# Fitting an antibody Fv to a DUF1330 protein

An arginine projects from a helix of the target, with a largely nonpolar patch of valine, proline and alanine beside it. This is our site on a DUF1330 domain-containing protein from Alphaproteobacteria.

Target sequence: MAAYLIVQSTISDEAQNQKYRDAVVPLIARFGGKFIVRGAAVEALEGRHDGRRMVIFEFPSMDAIHAFWKSPEYVPVKKTREGAATLDVWAVAGVQ

Starting Fv: VH: QVQLVQSGAEVKKPGSSVKVSCKASGYTFSKHAMHWVRQAPGQGLEWMGIIRTIKGETYYNQRFKGRVTITADESTSTAYMELSSLRSEDTAVYYCARENYGRLTFDYWGQGTLVTVSS VL: DIVMTQTPLSLSVTPGQPASISCRSSQSLDVGDGYTFLHWYLQKPGQSPQLLIYKVSNRASGVPDRFSGSGSGTDFTLKISRVEAEDVGVYYCMQFLRFTGTFGQGTKLEIK

Antibody residues carry H: or L: for the heavy or light chain, target residues have no prefix, and numbering is sequential along each chain. All structures and binding effects here are computed, and only experiment could confirm them. Each variant is made from and compared with the baseline, the best design so far.

## Variant 1

With tyrosine in place of H:Lys55, tryptophan in place of L:Arg98 and glutamate in place of L:Phe99, the Fv is predicted to bind far more loosely. The original residues rest against Pro72, Gly32 and Pro60, and Arg30 and Phe31, respectively. The variant has no reliable pose. Putting a charge against Phe31 may be costly, but the three effects cannot be separated.

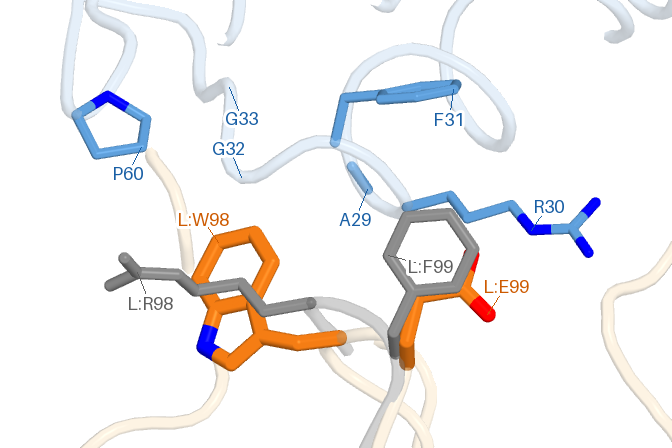
Tryptophan at L:98 and glutamate at L:99, overlaid on the baseline pose near Arg30, Phe31 and Pro60, with old side chains gray, new ones orange and target residues blue. Each close-up shows one of several predicted models, with close polar atoms joined by dashes; some don't hold up in repeat predictions, and the text doesn't count them.

## Variant 2

Serine in place of H:Ile54, with isoleucine in place of L:Phe37, makes predicted binding much weaker. H:Ile54 lies against Pro72, while L:Phe37 covers Val25, Pro26 and Ala29. The new complex is uncertain, though both smaller side chains plausibly give up nonpolar contact.

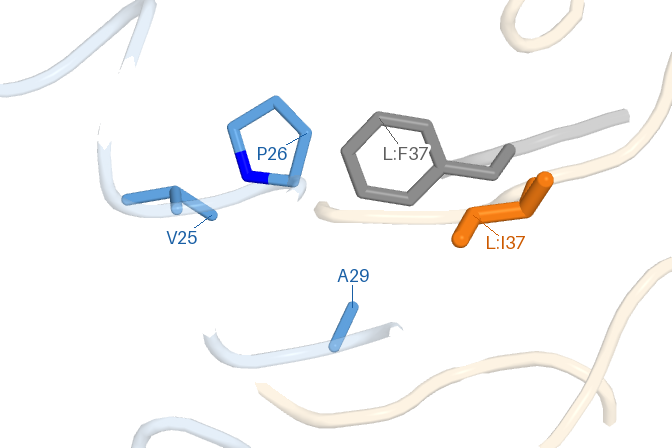
Isoleucine at L:37, overlaid on the baseline pose beside Val25, Pro26 and Ala29.

## Variant 3

This variant has isoleucine in place of H:Thr53, phenylalanine in place of L:Val31 and asparagine in place of L:Tyr35; modelled binding is greatly diminished. H:Thr53 has no steady contact, but the two CDR-L1 residues bridge helix and strand. L:Val31 meets Ala29 and Lys34 and shares a backbone hydrogen bond with Phe35. L:Tyr35 hydrogen-bonds to Asp22 and leans on Val25 and Phe35. Without a dependable pose, I can only suspect that this bridge suffers.

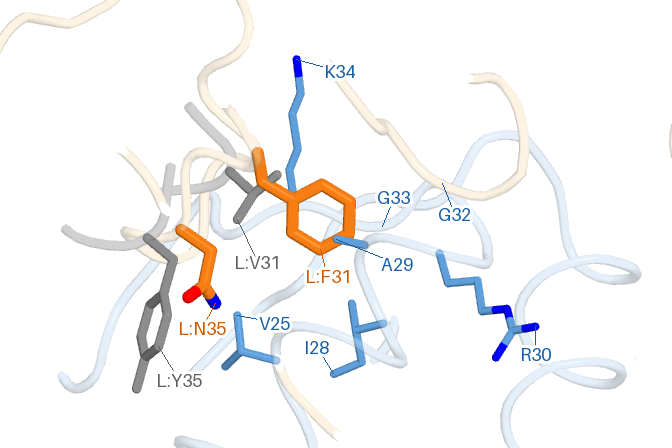
Phenylalanine at L:31 and asparagine at L:35, overlaid on the baseline pose near Val25, Ala29 and Lys34.

## Variant 4

Versus the baseline, the variant with valine in place of H:Tyr101, tyrosine in place of H:Leu104 and leucine in place of L:Val31 is expected to be much the weaker binder. In CDR-H3, H:Tyr101 only grazes the target and H:Leu104 sits on Pro26. Extra bulk at H:104 or L:31 might crowd the helix, but the new contacts are unresolved.

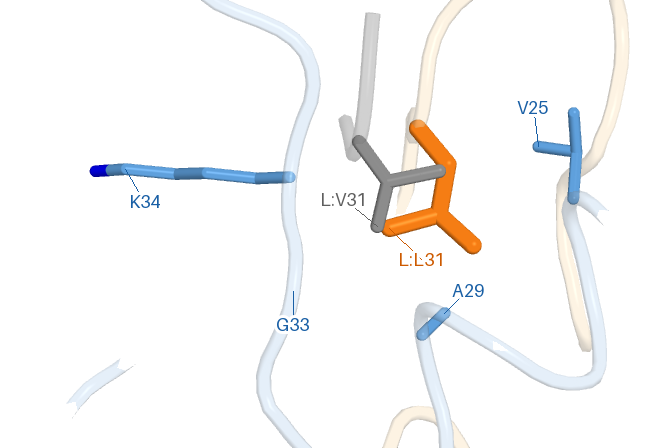
Leucine at L:31, with Val25, Ala29 and Lys34.

## Variant 5

What lysine in place of H:Arg52 and proline in place of L:Val31 do to computed binding is weaken it sharply. H:Arg52 forms a salt bridge with Glu73, despite the like charge of Arg30 nearby. No convincing pose emerges. Lysine keeps the charge with less reach, and proline restricts the backbone and lacks an amide hydrogen, so either could be responsible.

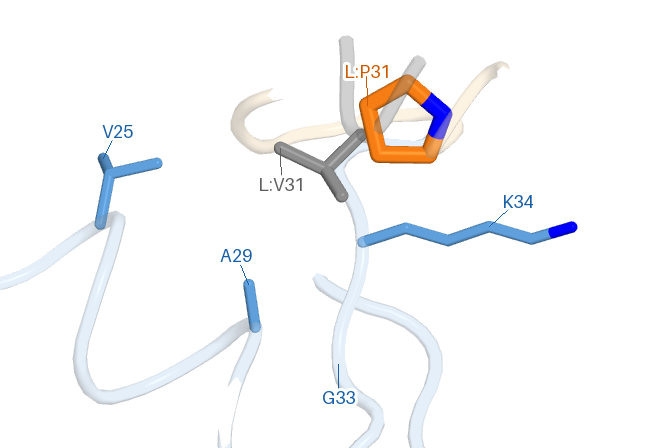
Proline at L:31, overlaid on the baseline pose near Ala29 and Lys34.

## Variant 6

With arginine in place of L:Phe37, modelled binding moves downward. The ring over Val25, Pro26 and Ala29 is gone, and the Fv cannot be placed with confidence. A flexible, charged side chain is probably a poor match for that patch.

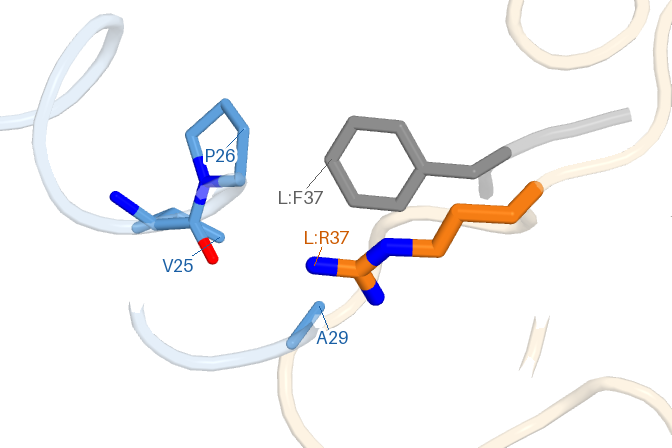
Arginine at L:37, overlaid on the baseline pose beside Val25, Pro26 and Ala29.

## Variant 7

Here it is tyrosine in place of L:Phe37, and the result is predicted to be a far looser binder. One added hydroxyl leaves the pose uncertain, suggesting little room or no polar partner on the same patch. The contacts do not explain why it costs more than arginine.

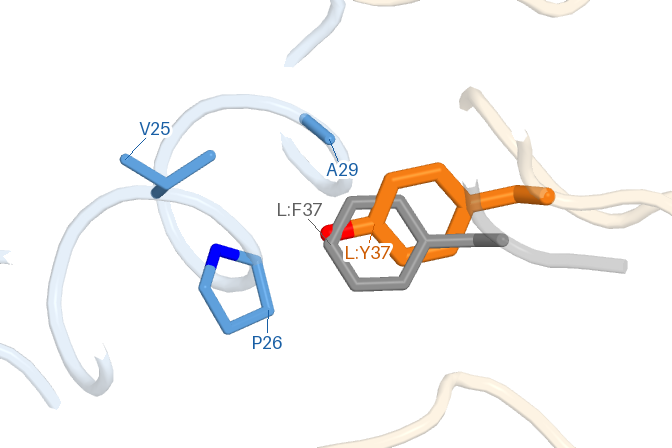
Tyrosine at L:37, with Val25, Pro26 and Ala29.

## Variant 8

Tryptophan in place of H:Glu99, with methionine in place of L:Gly32, makes computed binding far weaker. The glutamate forms a salt bridge with Arg30, whereas the glycine just brushes Phe35 and Arg38. No trustworthy pose remains. Losing the charge pair is a likely cause, though added bulk at either position could contribute.

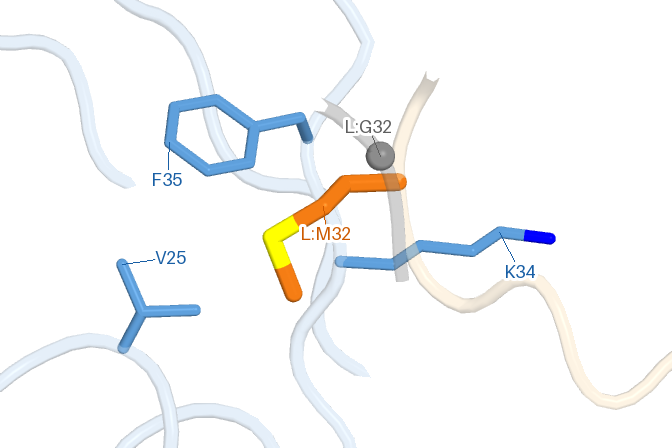
Methionine at L:32, overlaid on the baseline pose near Val25, Lys34 and Phe35.

## Variant 9

This variant has asparagine in place of H:Ser30 and leucine in place of H:Gly102; predicted binding is enhanced. H:30 makes no steady contact before or after. Where the glycine skims Asp22 and Pro26, leucine settles against Ala23, although L:Phe37 slips off Val25. The new packing is a plausible explanation, but neither substitution is tested alone. Both enter the baseline.

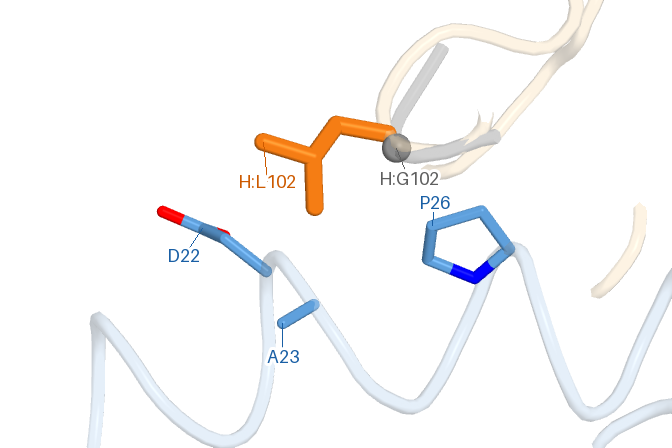
Leucine at H:102, with Asp22, Ala23 and Pro26.

## Variant 10

Against this baseline, the variant with serine in place of H:Arg52 and histidine in place of H:Glu99 is expected to bind far more weakly. It removes the salt-bridge partners of both Glu73 and Arg30, and its placement is unreliable. I infer that at least one pair helps anchor the heavy chain.

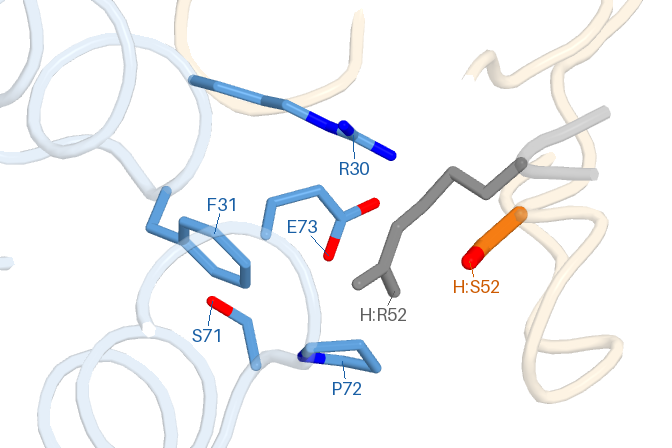
Serine at H:52, with Arg30, Pro72 and Glu73.

## Variant 11

The predicted effect of glutamine in place of both H:Ile50 and L:Tyr35, with tyrosine in place of L:Phe37, is to weaken binding greatly. In the baseline, H:Ile50 scarcely reaches Arg30, L:Tyr35 engages Asp22 and Val25, and L:Phe37 covers Pro26 and Ala29. The new contacts cannot be assigned, but variant 7 suggests that tyrosine at L:37 could suffice for the loss.

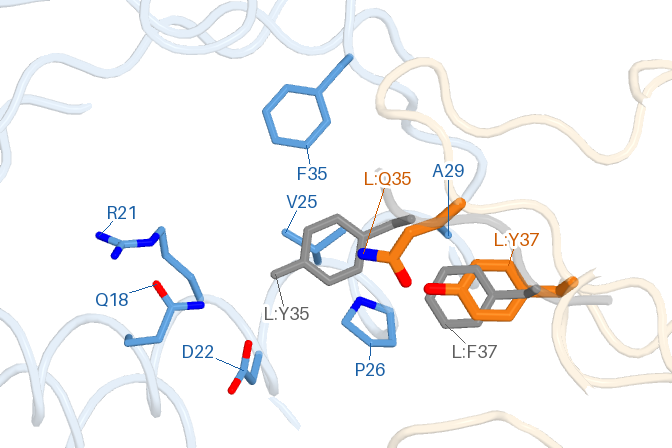
Glutamine at L:35 and tyrosine at L:37, with Asp22, Val25, Pro26 and Ala29.

## Variant 12

With arginine in place of L:Tyr35, computed binding moves steeply downward. Tyrosine hydrogen-bonds to Asp22 while lying against both it and Val25. Arginine could in principle pair with the aspartate, yet no clear pose results, so the ring's packing seems more valuable than a complementary charge.

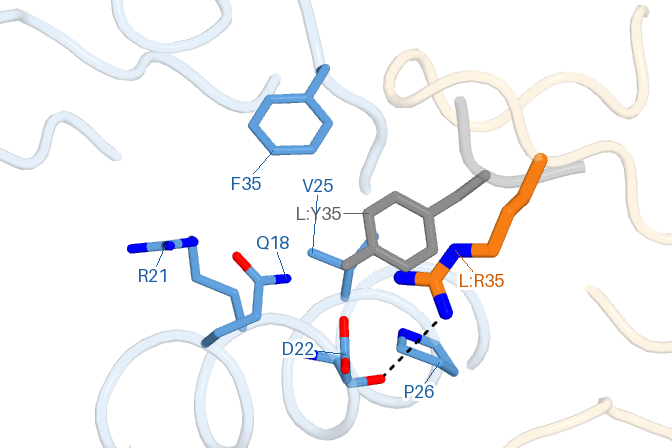
Arginine at L:35, with Arg21, Asp22 and Val25.

## Variant 13

Here it is isoleucine in place of L:Phe96, and the result is predicted to be a far tighter binder. Phenylalanine only grazes Arg30, whereas the isoleucine makes a backbone hydrogen bond to it. Perhaps the smaller side chain lets CDR-L3 settle differently. The contacts hardly explain so large a gain, since L:Asp33 loses its salt bridge with Arg38, L:Phe37 its contact with Ala29, and L:Arg98 a backbone hydrogen bond with Arg30. This variant becomes the baseline.

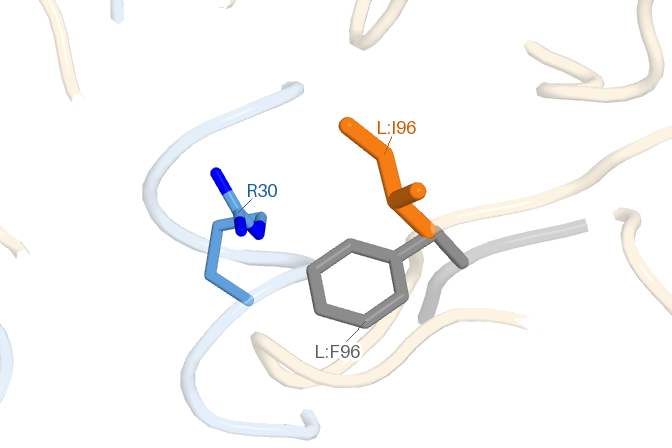
Isoleucine at L:96, with Arg30.

## Variant 14

Alanine in place of L:Val31, with tyrosine in place of L:Phe99, makes modelled binding much weaker. Alanine offers less surface than valine to Ala29 and Lys34, and tyrosine adds a hydroxyl to the ring lying on Arg30 and Phe31. Either could matter, and the pose is too uncertain to help.

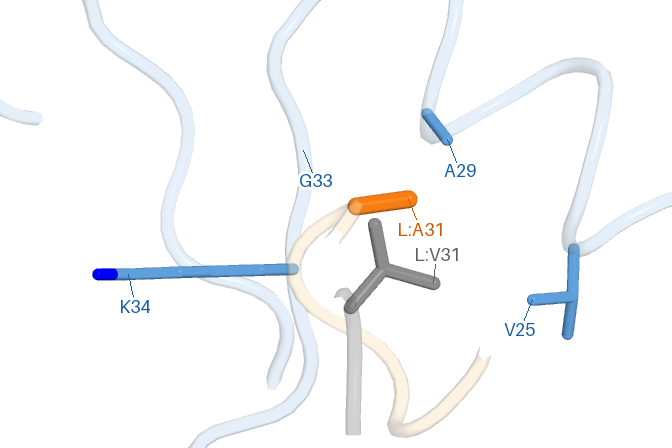
Alanine at L:31, overlaid on the baseline pose near Ala29 and Lys34.

## Variant 15

Versus the baseline, the variant with phenylalanine in place of L:Val31 is expected to be by far the weaker binder. The ring keeps Ala29 and Lys34 and also reaches Val25, Ile28, Gly33, Phe35 and Phe57, while L:Phe37 regains Ala29. However, the backbone hydrogen bond with Phe35 disappears. My reading is that backbone alignment matters more here than extra packing.

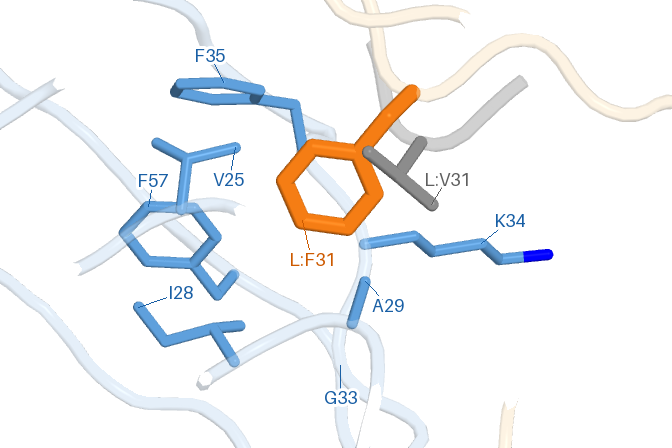
Phenylalanine at L:31, with Val25, Ile28, Ala29, Phe35 and Phe57.

## Variant 16

What alanine in place of H:Thr53, isoleucine in place of H:Tyr101 and lysine in place of L:Asp33 do to predicted binding is strengthen it. H:53 goes from no steady contact to brushing Glu73, and H:101 still just skims Pro26. L:33 trades a salt bridge with Arg21 and packing against Phe35 and Arg38 for a backbone hydrogen bond to Arg38.

Elsewhere, L:Tyr35 gains Arg38 but loses its hydrogen bond to Asp22, and H:Ile54 leaves Glu73. Arg30 acquires a backbone hydrogen bond with L:Leu97 and packing from L:Arg98. This rearrangement may explain the gain, though no single substitution can be credited. All three are carried forward.

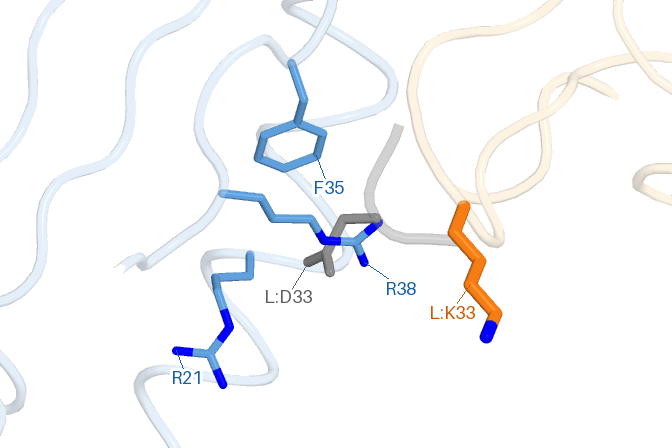
Lysine at L:33, with Arg21, Phe35 and Arg38.

## Variant 17

With asparagine in place of H:Arg52, modelled binding moves sharply downward. The Glu73 salt bridge gives way to hydrogen bonds with Glu73 and Arg30. H:Ile101 gains Leu27 and Arg30, and L:Tyr35 recovers its bond to Asp22. Meanwhile, Arg30 loses packing from H:Leu104 and its bond with L:Ile96, and L:Leu97 leaves Ala29. Neutral hydrogen bonds apparently cannot replace the charge pair.

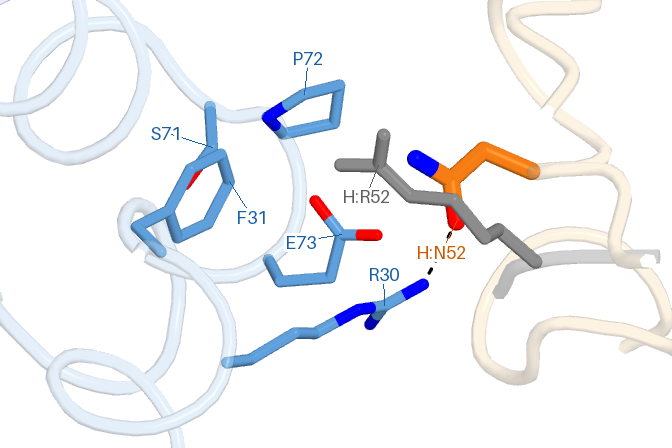
Asparagine at H:52, with Arg30 and Glu73.

## What this target wants

The best design is variant 16, which includes the substitutions of variants 9 and 13 and is predicted to bind far better than the start.

Final Fv: VH: QVQLVQSGAEVKKPGSSVKVSCKASGYTFNKHAMHWVRQAPGQGLEWMGIIRAIKGETYYNQRFKGRVTITADESTSTAYMELSSLRSEDTAVYYCARENILRLTFDYWGQGTLVTVSS VL: DIVMTQTPLSLSVTPGQPASISCRSSQSLDVGKGYTFLHWYLQKPGQSPQLLIYKVSNRASGVPDRFSGSGSGTDFTLKISRVEAEDVGVYYCMQILRFTGTFGQGTKLEIK

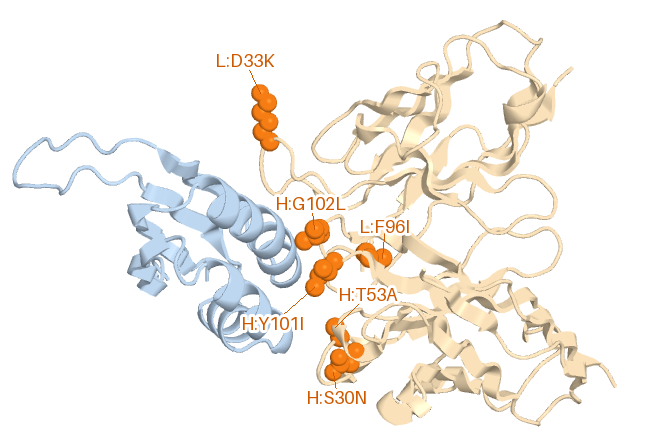
The final complex, with the target pale blue, the binder pale orange and side chains that differ from the start as orange spheres.

The predictions favor surrounding Arg30 with an acid at H:99, nonpolar packing from H:Leu104 and L:Phe99, and hydrogen bonds from the CDR-L3 backbone, with isoleucine preferred to phenylalanine at L:96. The evidence for H:99, H:104 and L:99 comes only from contacts and combined substitutions. Nearby, they favor arginine at H:52 for Glu73, while H:Ile54 and H:Lys55 cover Pro72.

Along the helix and strand, they favor phenylalanine at L:37 over Pro26, tyrosine at L:35, a compact valine at L:31 that keeps its backbone bond with Phe35, and probably leucine at H:102 against Ala23. They argue against a hydroxyl or positive charge at L:37, arginine at L:35, a large ring at L:31 and a short neutral residue at H:52, even where the substitution adds contacts.